Student: The target is a DNA-binding response regulator from Bacillaceae.

Its sequence is: MLIRVMIADKDKRVIARIRYYLKDHKDIKIIVMCDNGNDLVYQYKKWKPDLIITEVDLPSMNGLEVMKQCYQLGDQIHFIFLAEDEKHALAALELDAIDFLVKPFRSFRLSKAIEKAKRVIASKRERYSFNNLPVKYNKGVYYIKKEEIYFIEKIGKKCVIYTDAEIVETRENIGELLPQLDDTFFLSHRSYIINLEKVTEISPYKETYIAYFDGVNRQAKISKLKINEVKERVSLFL

The starting nanobody is: EVQLVESGGGVVQPGGSLRLSCVASRILLSGSPMAWYRQTPGNQRDWLATITSRGVAIYADSVKGRFTVSRDNAKNTVYLQMNSLRPEDTALYYCRDTYYSYWGQGTLVTVSS

Co-folded model of the target and the binder:
């Protein structure tokens, strides 16, 4: 497990010392080093690190304010704070910081904070992989939260994924997507994978059935051969 | 399976108030920072507020002073008290567990003059 770390401090000697203390941690990669708060926010948006080690007293924007801005930019990111004294330790903890280190600190103290961060990040990554569907687009990968997916439809050479937030297209086929989904998803038709937990209504339509979903103005098909199993499985969520 | 269920949405006149609730099942909210977002037609989810696991609230400038986020860990619930509502507040409102990365289903708030 590689943990991507950003370090911020106005004092380059502190940055150098942290790099030295962490040199033997093969699972840590320092990806960016900053000397002020505005740059730290800018680089966070660009690099999306797993962990930020930052001085509280930073030029332009202090480290606690950086942490507050990170909350508005996305999900929780983990912080270890450094400071000359304990004045801000309670405030940092109230913002859910991993740890707070008073300078000067020894290698062991930093290692203890890092091990705490590793445990939290490992647990979060395990949950994230379980909760998310990776979807290839052009030259990138887009991560869709499985709980946001209503259904997946094959249209021509593409699959269309209908979610709470957006509609995502991919050239991946149903056979590539289905194994990455959990038991709440079901191949209801050769061209449809449905999220059983999101089905609000099933009705017959000609020689097939239609599954309806609250929150999306699109429907999915259920084949005649699959309808009984779909009805049984949907009932398990009621 | 983890569920976040928002409730309390509805139709209200400008200047009115609503209280939204977000109840979690199969996960304890006590260890998670929780957030509220809203989405208008046009496909952008806007961040409104975050309440940390320790109860510290952080607000977007657009709602500061009008909205209050709070949590009741004993009831596994997060609230959004919305006062002085404006037509621009009309949106689908979502809660989110920012630690485990779960969304709720959303509750519709309509502010009509």
């Amino acid at each position: 497990m590689l943990i991507r770390v950003m370090i911020a401090d106005k004092d380059k000697r502190v940055i150098a010392r942290i790099r030295y203390y962490l040199k033997d941690h093969k699972d840590i990669k320092i990806i960016v080093m900053c000397d002020n708060g505005n740059d730290l926010v800018y680089q966070y948006k660009k690099w999306k690190p797993d962990l930020i080690i930052t001085e509280v007293d930073l030029p332009s924007m202090n480290g606690l304010e950086v942490m507050k801005q990170c909350y508005q930019l996305g999900d929780q990111i983990h912080f270890i704070f450094l400071a000359e004294d304990e004045k801000h330790a309670l405030a940092a903890l109230e913002l859910d910081a991993i740890d707070f280190l008073v300078k000067p600190f020894r290698s062991f103290r930093l290692s203890k904070a890092i091990e705490k961060a590793k445990r939290v990040i490992a647990s979060k990554r395990e949950r994230y992989s379980f909760n998310n569907l990776p979807v290839k687009y052009n030259k990138g990968v887009y991560y869709i939260k499985k709980e946001e997916i209503y259904f997946i439809e094959k249209i021509g050479k593409k699959c269309v994924i209908y979610t709470d937030a957006e509609i995502v297209e991919t050239r991946e086929n149903i056979g590539e997507l289905l194994p990455q989904l959990d038991d709440t998803f079901f191949l209801s038709h050769r061209s449809y994978i449905i999220n059983l937990e999101k089905v609000t209504e099933i009705s017959p339509y000609k020689e097939t059935y239609i599954a309806y979903f609250d929150g999306v103005n699109r429907q999915a098909k259920i084949s005649k051969l699959k309808i009984n199993e779909v009805k049984e499985r949907v009932s398990l969520f009621l | 399976e983890v569920q976040l269920v928002e409730s309390g949405g509805g139709v209200v006149q400008p200047g009115g108030s609503l209280r939204l609730s977000c109840v979690a099942s199969r996960i304890l909210l006590s260890g998670s920072p929780m957030a509220w977002y809203r989405q208008t037609p046009g496909n952008q989810r806007d961040w409104l507020a975050t309440i940390t696991s320790r109860g510290v609230a952080i607000y977007a400038d657009s709602v500061k002073g009008r909205f209050t986020v709070s949590r009741d860990n004993a009831k596994n619930t997060v609230y959004l008290q919305m006062n002085s509502l404006r037509p621009e507040d009309t949106a689908l409102y979502y809660c989110r567990d920012t630690y485990y990365s779960y969304w709720g289903q959303g509750t519709l708030v309509t502010v009509s003059s």

Tutor: Every structure and binding effect here is computed, not measured.

Student: The first step is P33N. The binder's Pro33, in CDR1, rests against the target's Tyr71 and Gln76. What is the impact on binding strength?

Tutor: Predicted binding drops sharply, so the starting design remains the template, meaning the best design so far. The variant cannot be placed reliably on the target. Proline's rigid, nonpolar ring may provide a fit that polar asparagine cannot.

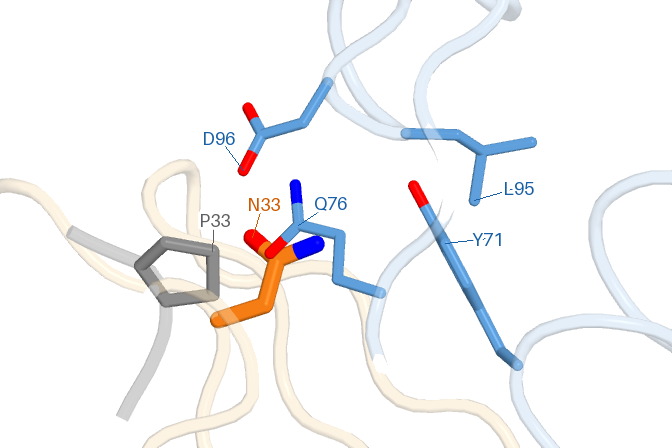
P33N near the target's Tyr71 and Gln76, with the old side chain gray, the new one orange and target residues blue. In every panel, a dashed line is a polar contact in that particular model; the text counts only contacts that most of the models share.

Student: In CDR3, Thr98 touches the target's Asp75 and shares a backbone hydrogen bond with its Gln76. Does T98Q damage the interface?

Tutor: No, it likely benefits binding greatly, and it joins the template. Gln98 keeps those contacts and adds hydrogen bonds to the target's backbone at Tyr71 and Gly74. Its longer side chain probably carries an amide to groups beyond threonine's reach.

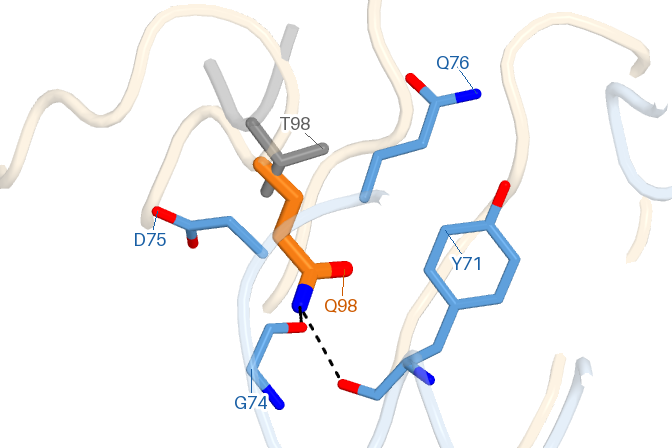
T98Q with the target's Tyr71, Gly74, Asp75 and Gln76.

Student: Ser53 in CDR2 hydrogen-bonds to the target's Asp96 through both backbone and side chain. Does S53T undermine what the template does well?

Tutor: No, it is predicted to keep pace, and the template is unchanged. Threonine retains the hydroxyl and the bonds. It also leans on Asp96, apparently for little gain.

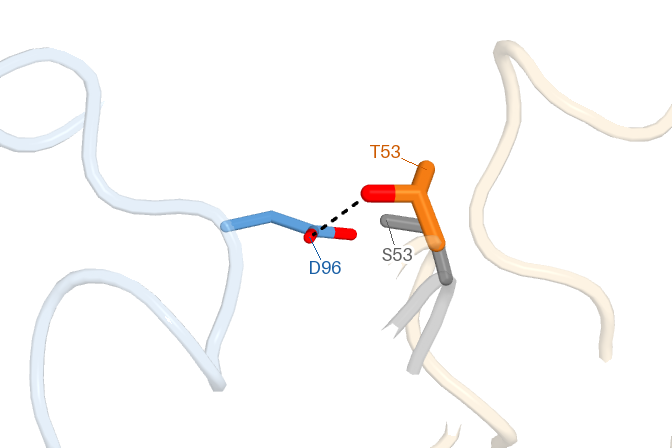
S53T beside the target's Asp96.

Student: Tyr99 in CDR3 lies against the target's His78 and Val120. How does Y99F affect binding strength?

Tutor: Predicted strength increases, and the replacement is carried forward. Phe99 keeps both partners and also meets the target's Lys124. Without the hydroxyl, the ring may settle better beside valine and lysine's hydrocarbon stem.

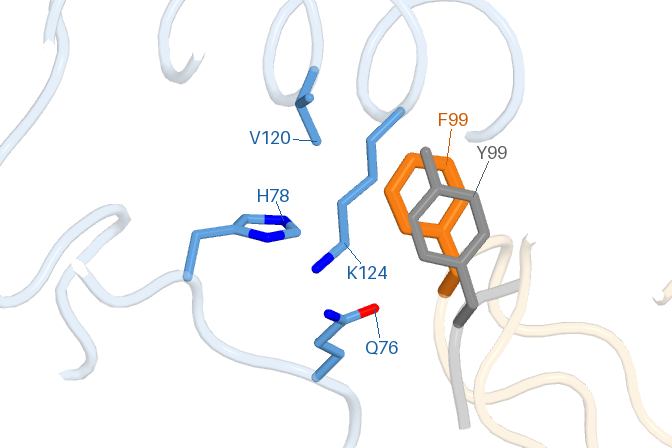
Y99F among the target's His78, Val120 and Lys124.

Student: Next is L28T/S53T. Leu28 in CDR1 has no lasting contact with the target, while the binder's Ser53 bonds to the target's Asp96. Can you tell me whether the pair harms the interface?

Tutor: It likely helps binding, and both replacements enter the template. Thr28 has no stable partner either, and Thr53 again adds packing to its bonds with Asp96. The binder's Glu1 also comes near the target's like-charged Glu197. These contacts don't explain the gain. S53T alone was neutral on an earlier template, but L28T has no step of its own, so neither can take sole credit.

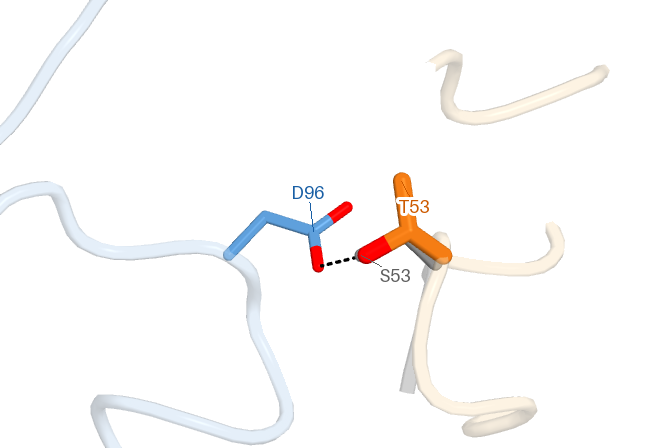
The S53T part of L28T/S53T, beside the target's Asp96.

Student: Thr50 in CDR2 touches the target's Tyr71, and Tyr100 in CDR3 lies along the target's Arg127. Does T50I/Y100Q undercut the template?

Tutor: Yes, severely, in the prediction, so the pair is dropped. No dependable bound arrangement emerges. Isoleucine might fit poorly beside Tyr71, and glutamine lacks a ring to lay against arginine, but the effects can't be separated.

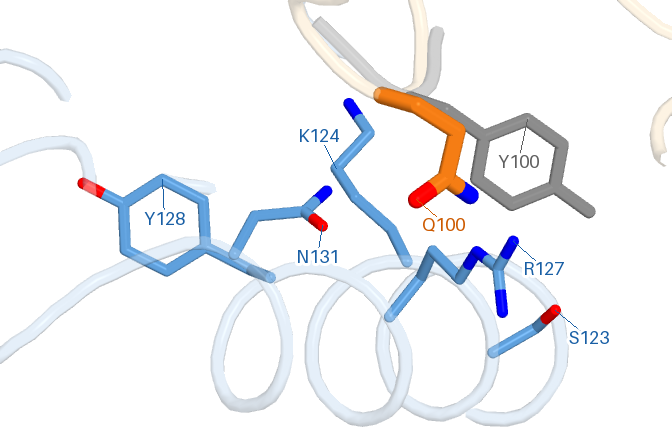
Y100Q from T50I/Y100Q, overlaid on the template's pose near the target's Lys124, Arg127 and Asn131.

Student: Ser101 in CDR3 hydrogen-bonds to the target's Asp75. What does S101N do to binding strength?

Tutor: Computed strength decreases, so serine stays. Asn101 touches Asp75 without bonding to it, and the binder's Gln98 loses its packing there. The short hydroxyl seems better placed than a bulkier amide.

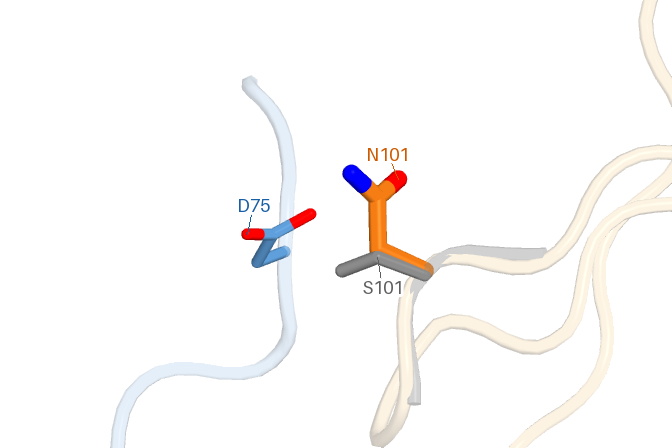
S101N beside the target's Asp75, with the earlier binder overlaid on the new pose.

Student: Does S101D, replacing that same serine bonded to the target's Asp75, damage the interface?

Tutor: Yes, binding likely suffers, and the template stands. Asp101 finds no steady partner. The binder's Arg96 trades its salt bridge with Asp75 for a hydrogen bond to the target's Gly74 backbone, and Gln98 of the binder loses hold of both those residues. Repulsion between the carboxylates probably compounds the loss of serine's bond.

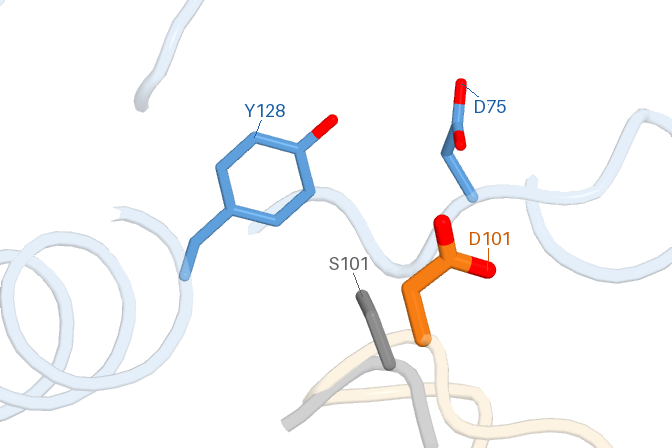
S101D with the target's Asp75 and Tyr128.

Student: Now T50I/R96H. The binder's Thr50 touches the target's Tyr71, while Arg96 in CDR3 bridges to the target's Asp75 and sits near its like-charged Lys145. Does this undermine the template?

Tutor: Yes, it is predicted to undermine it badly, and neither replacement is kept. Ile50 still meets Tyr71, but His96 offers Asp75 a hydrogen bond in place of the salt bridge. The binder's Ile58 slips off Tyr71, and its Gln98 off Asp75. Losing the charge pair is a plausible cause, though T50I, shared with the earlier unfavorable pair, may contribute.

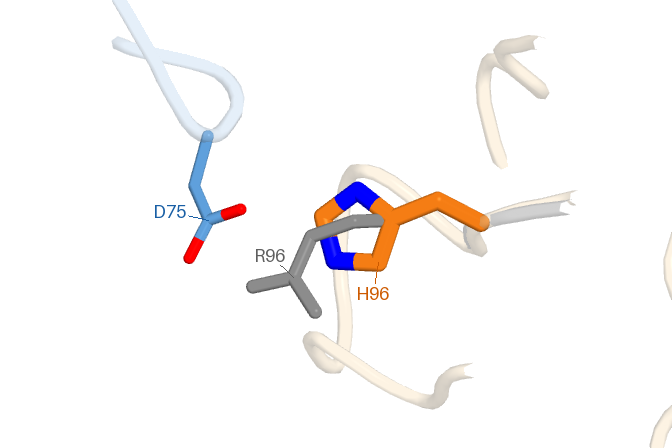
R96H from T50I/R96H beside the target's Asp75, with the earlier binder overlaid on the new pose.

Student: Tyr102 in CDR3 rests on the target's Arg127 and Asn131, hydrogen-bonding to the latter. What is the impact of Y102K?

Tutor: Predicted binding is essentially unaffected, and the template keeps tyrosine. Lys102 only grazes Asn131, which suggests that the ring's contacts contribute little.

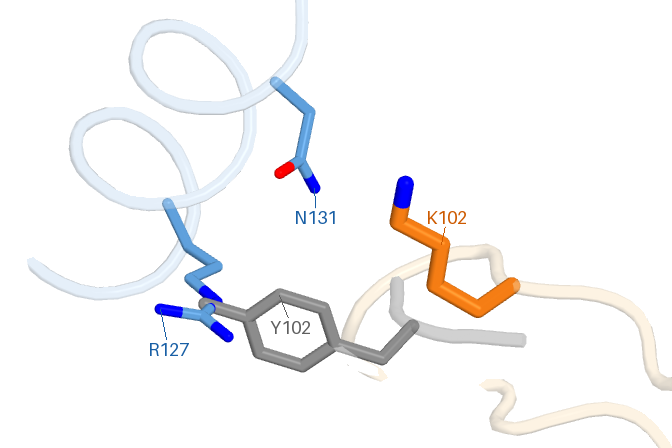
Y102K with the target's Arg127 and Asn131.

Student: Arg54 in CDR2 leans against the target's Glu94. Would R54W hurt the interface?

Tutor: No, binding likely holds, though the replacement isn't adopted. Trp54 still touches Glu94 and adds a hydrogen bond to the target's Leu93 backbone. Arginine's charge appears dispensable, or the new bond makes up for it.

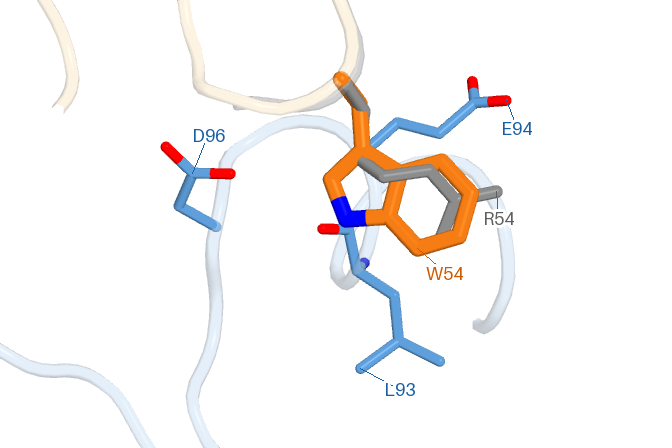
R54W near the target's Leu93, Glu94 and Asp96.

Student: The binder's Pro33 sits against the target's Tyr71 and Gln76, and Val56 in CDR2 against the target's Glu94. Does P33I/V56E undermine the template's strengths?

Tutor: Yes, modelled binding is far weaker, and the pair is set aside. The variant's placement is too uncertain to read contacts from. Glutamate could repel Glu94, and losing proline may be costly, as with P33N, but neither effect is isolated here.

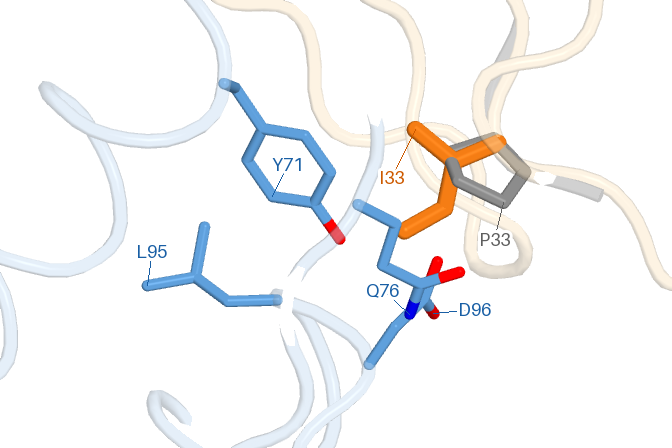
P33I from P33I/V56E, overlaid on the template's pose near the target's Tyr71 and Gln76.

Student: R96L replaces only the binder's Arg96, which pairs with the target's Asp75 near its Lys145. How does binding strength respond?

Tutor: It is predicted to fall steeply, so arginine remains. Leu96 makes no lasting contact, and the binder's Gln98 loses its links to the target's Gly74, Asp75 and Gln76. The salt bridge probably also holds this stretch of CDR3 in position, outweighing any repulsion from Lys145.

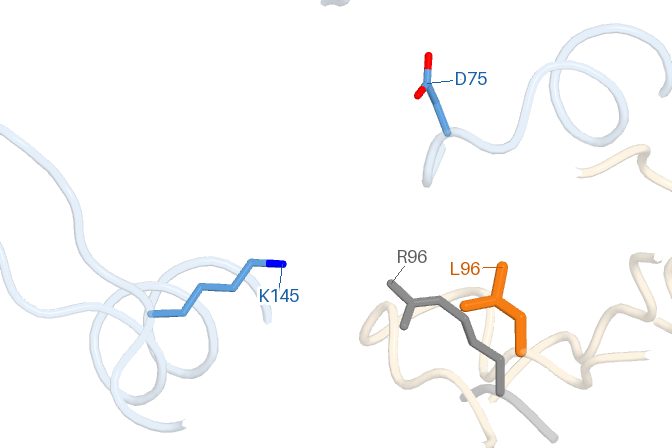
R96L with the target's Asp75 and Lys145.

Student: Thr52 in CDR2 nestles against the target's Tyr71 and Leu95 and hydrogen-bonds to its Glu94 backbone. Does T52F damage the interface?

Tutor: Yes, binding likely suffers, and threonine stays. Phe52 touches the target's Tyr71, Leu95 and Asp96 but lacks the hydrogen bond. The binder's Thr50 and Ile58 leave Tyr71, and its Arg54 leaves Glu94, although its Arg26 backbone gains a bond to the target's Arg127. The large ring probably pushes its CDR2 neighbors away from the target.

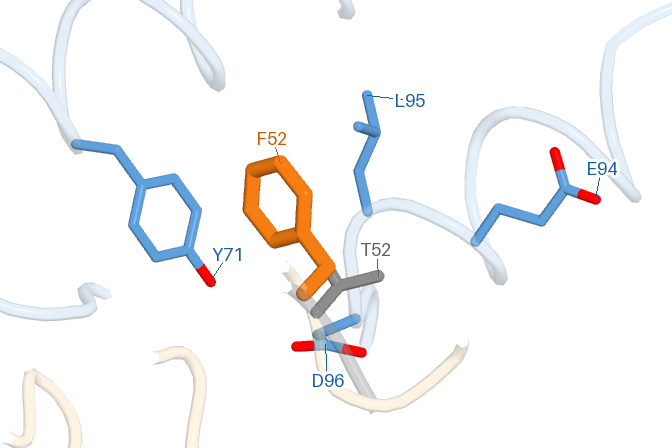
T52F among the target's Tyr71, Glu94, Leu95 and Asp96.

Student: Which design comes out best overall?

Tutor: The one carrying L28T/S53T/T98Q/Y99F. It is predicted to bind far better than the start, with a confidently modelled interface.

Its sequence is: EVQLVESGGGVVQPGGSLRLSCVASRITLSGSPMAWYRQTPGNQRDWLATITTRGVAIYADSVKGRFTVSRDNAKNTVYLQMNSLRPEDTALYYCRDQFYSYWGQGTLVTVSS

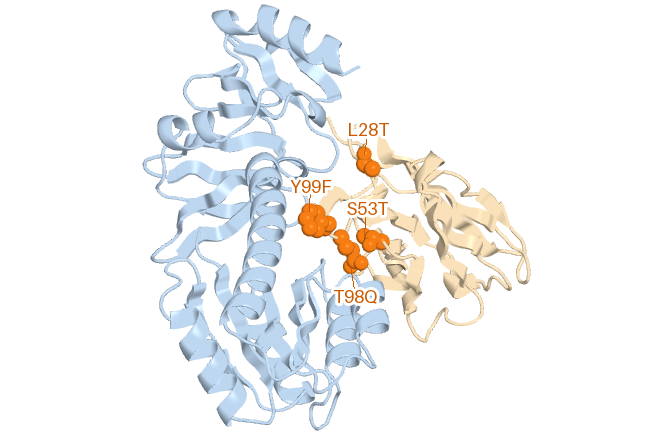
The whole final complex, with the target pale blue, the binder pale orange and the side chains of L28T/S53T/T98Q/Y99F as orange spheres.

Student: So what does this target want from a binder?

Tutor: The predictions favor a polar CDR3 network around the target's Asp75. The binder supplies Arg96 for the salt bridge, Ser101 for a small hydrogen-bond donor, and Gln98 for an amide that reaches the nearby backbone. Alongside, the nonpolar ring of Phe99 suits the target's His78, Val120 and Lys124.

Around the target's Tyr71 and its stretch from Glu94 to Asp96, they favor compact binder residues: Pro33, Thr52 and a hydroxyl at 53, with Thr28 and Thr53 helping as a pair. Binder positions 54 and 102 each tolerate a very different side chain.

They argue against removing the binder's charge at 96, placing an amide or acid at 101, putting a bulky ring at 52, or giving up Pro33. Keeping its Thr50, Val56 and Tyr100 is prudent too, though that evidence comes only from paired replacements.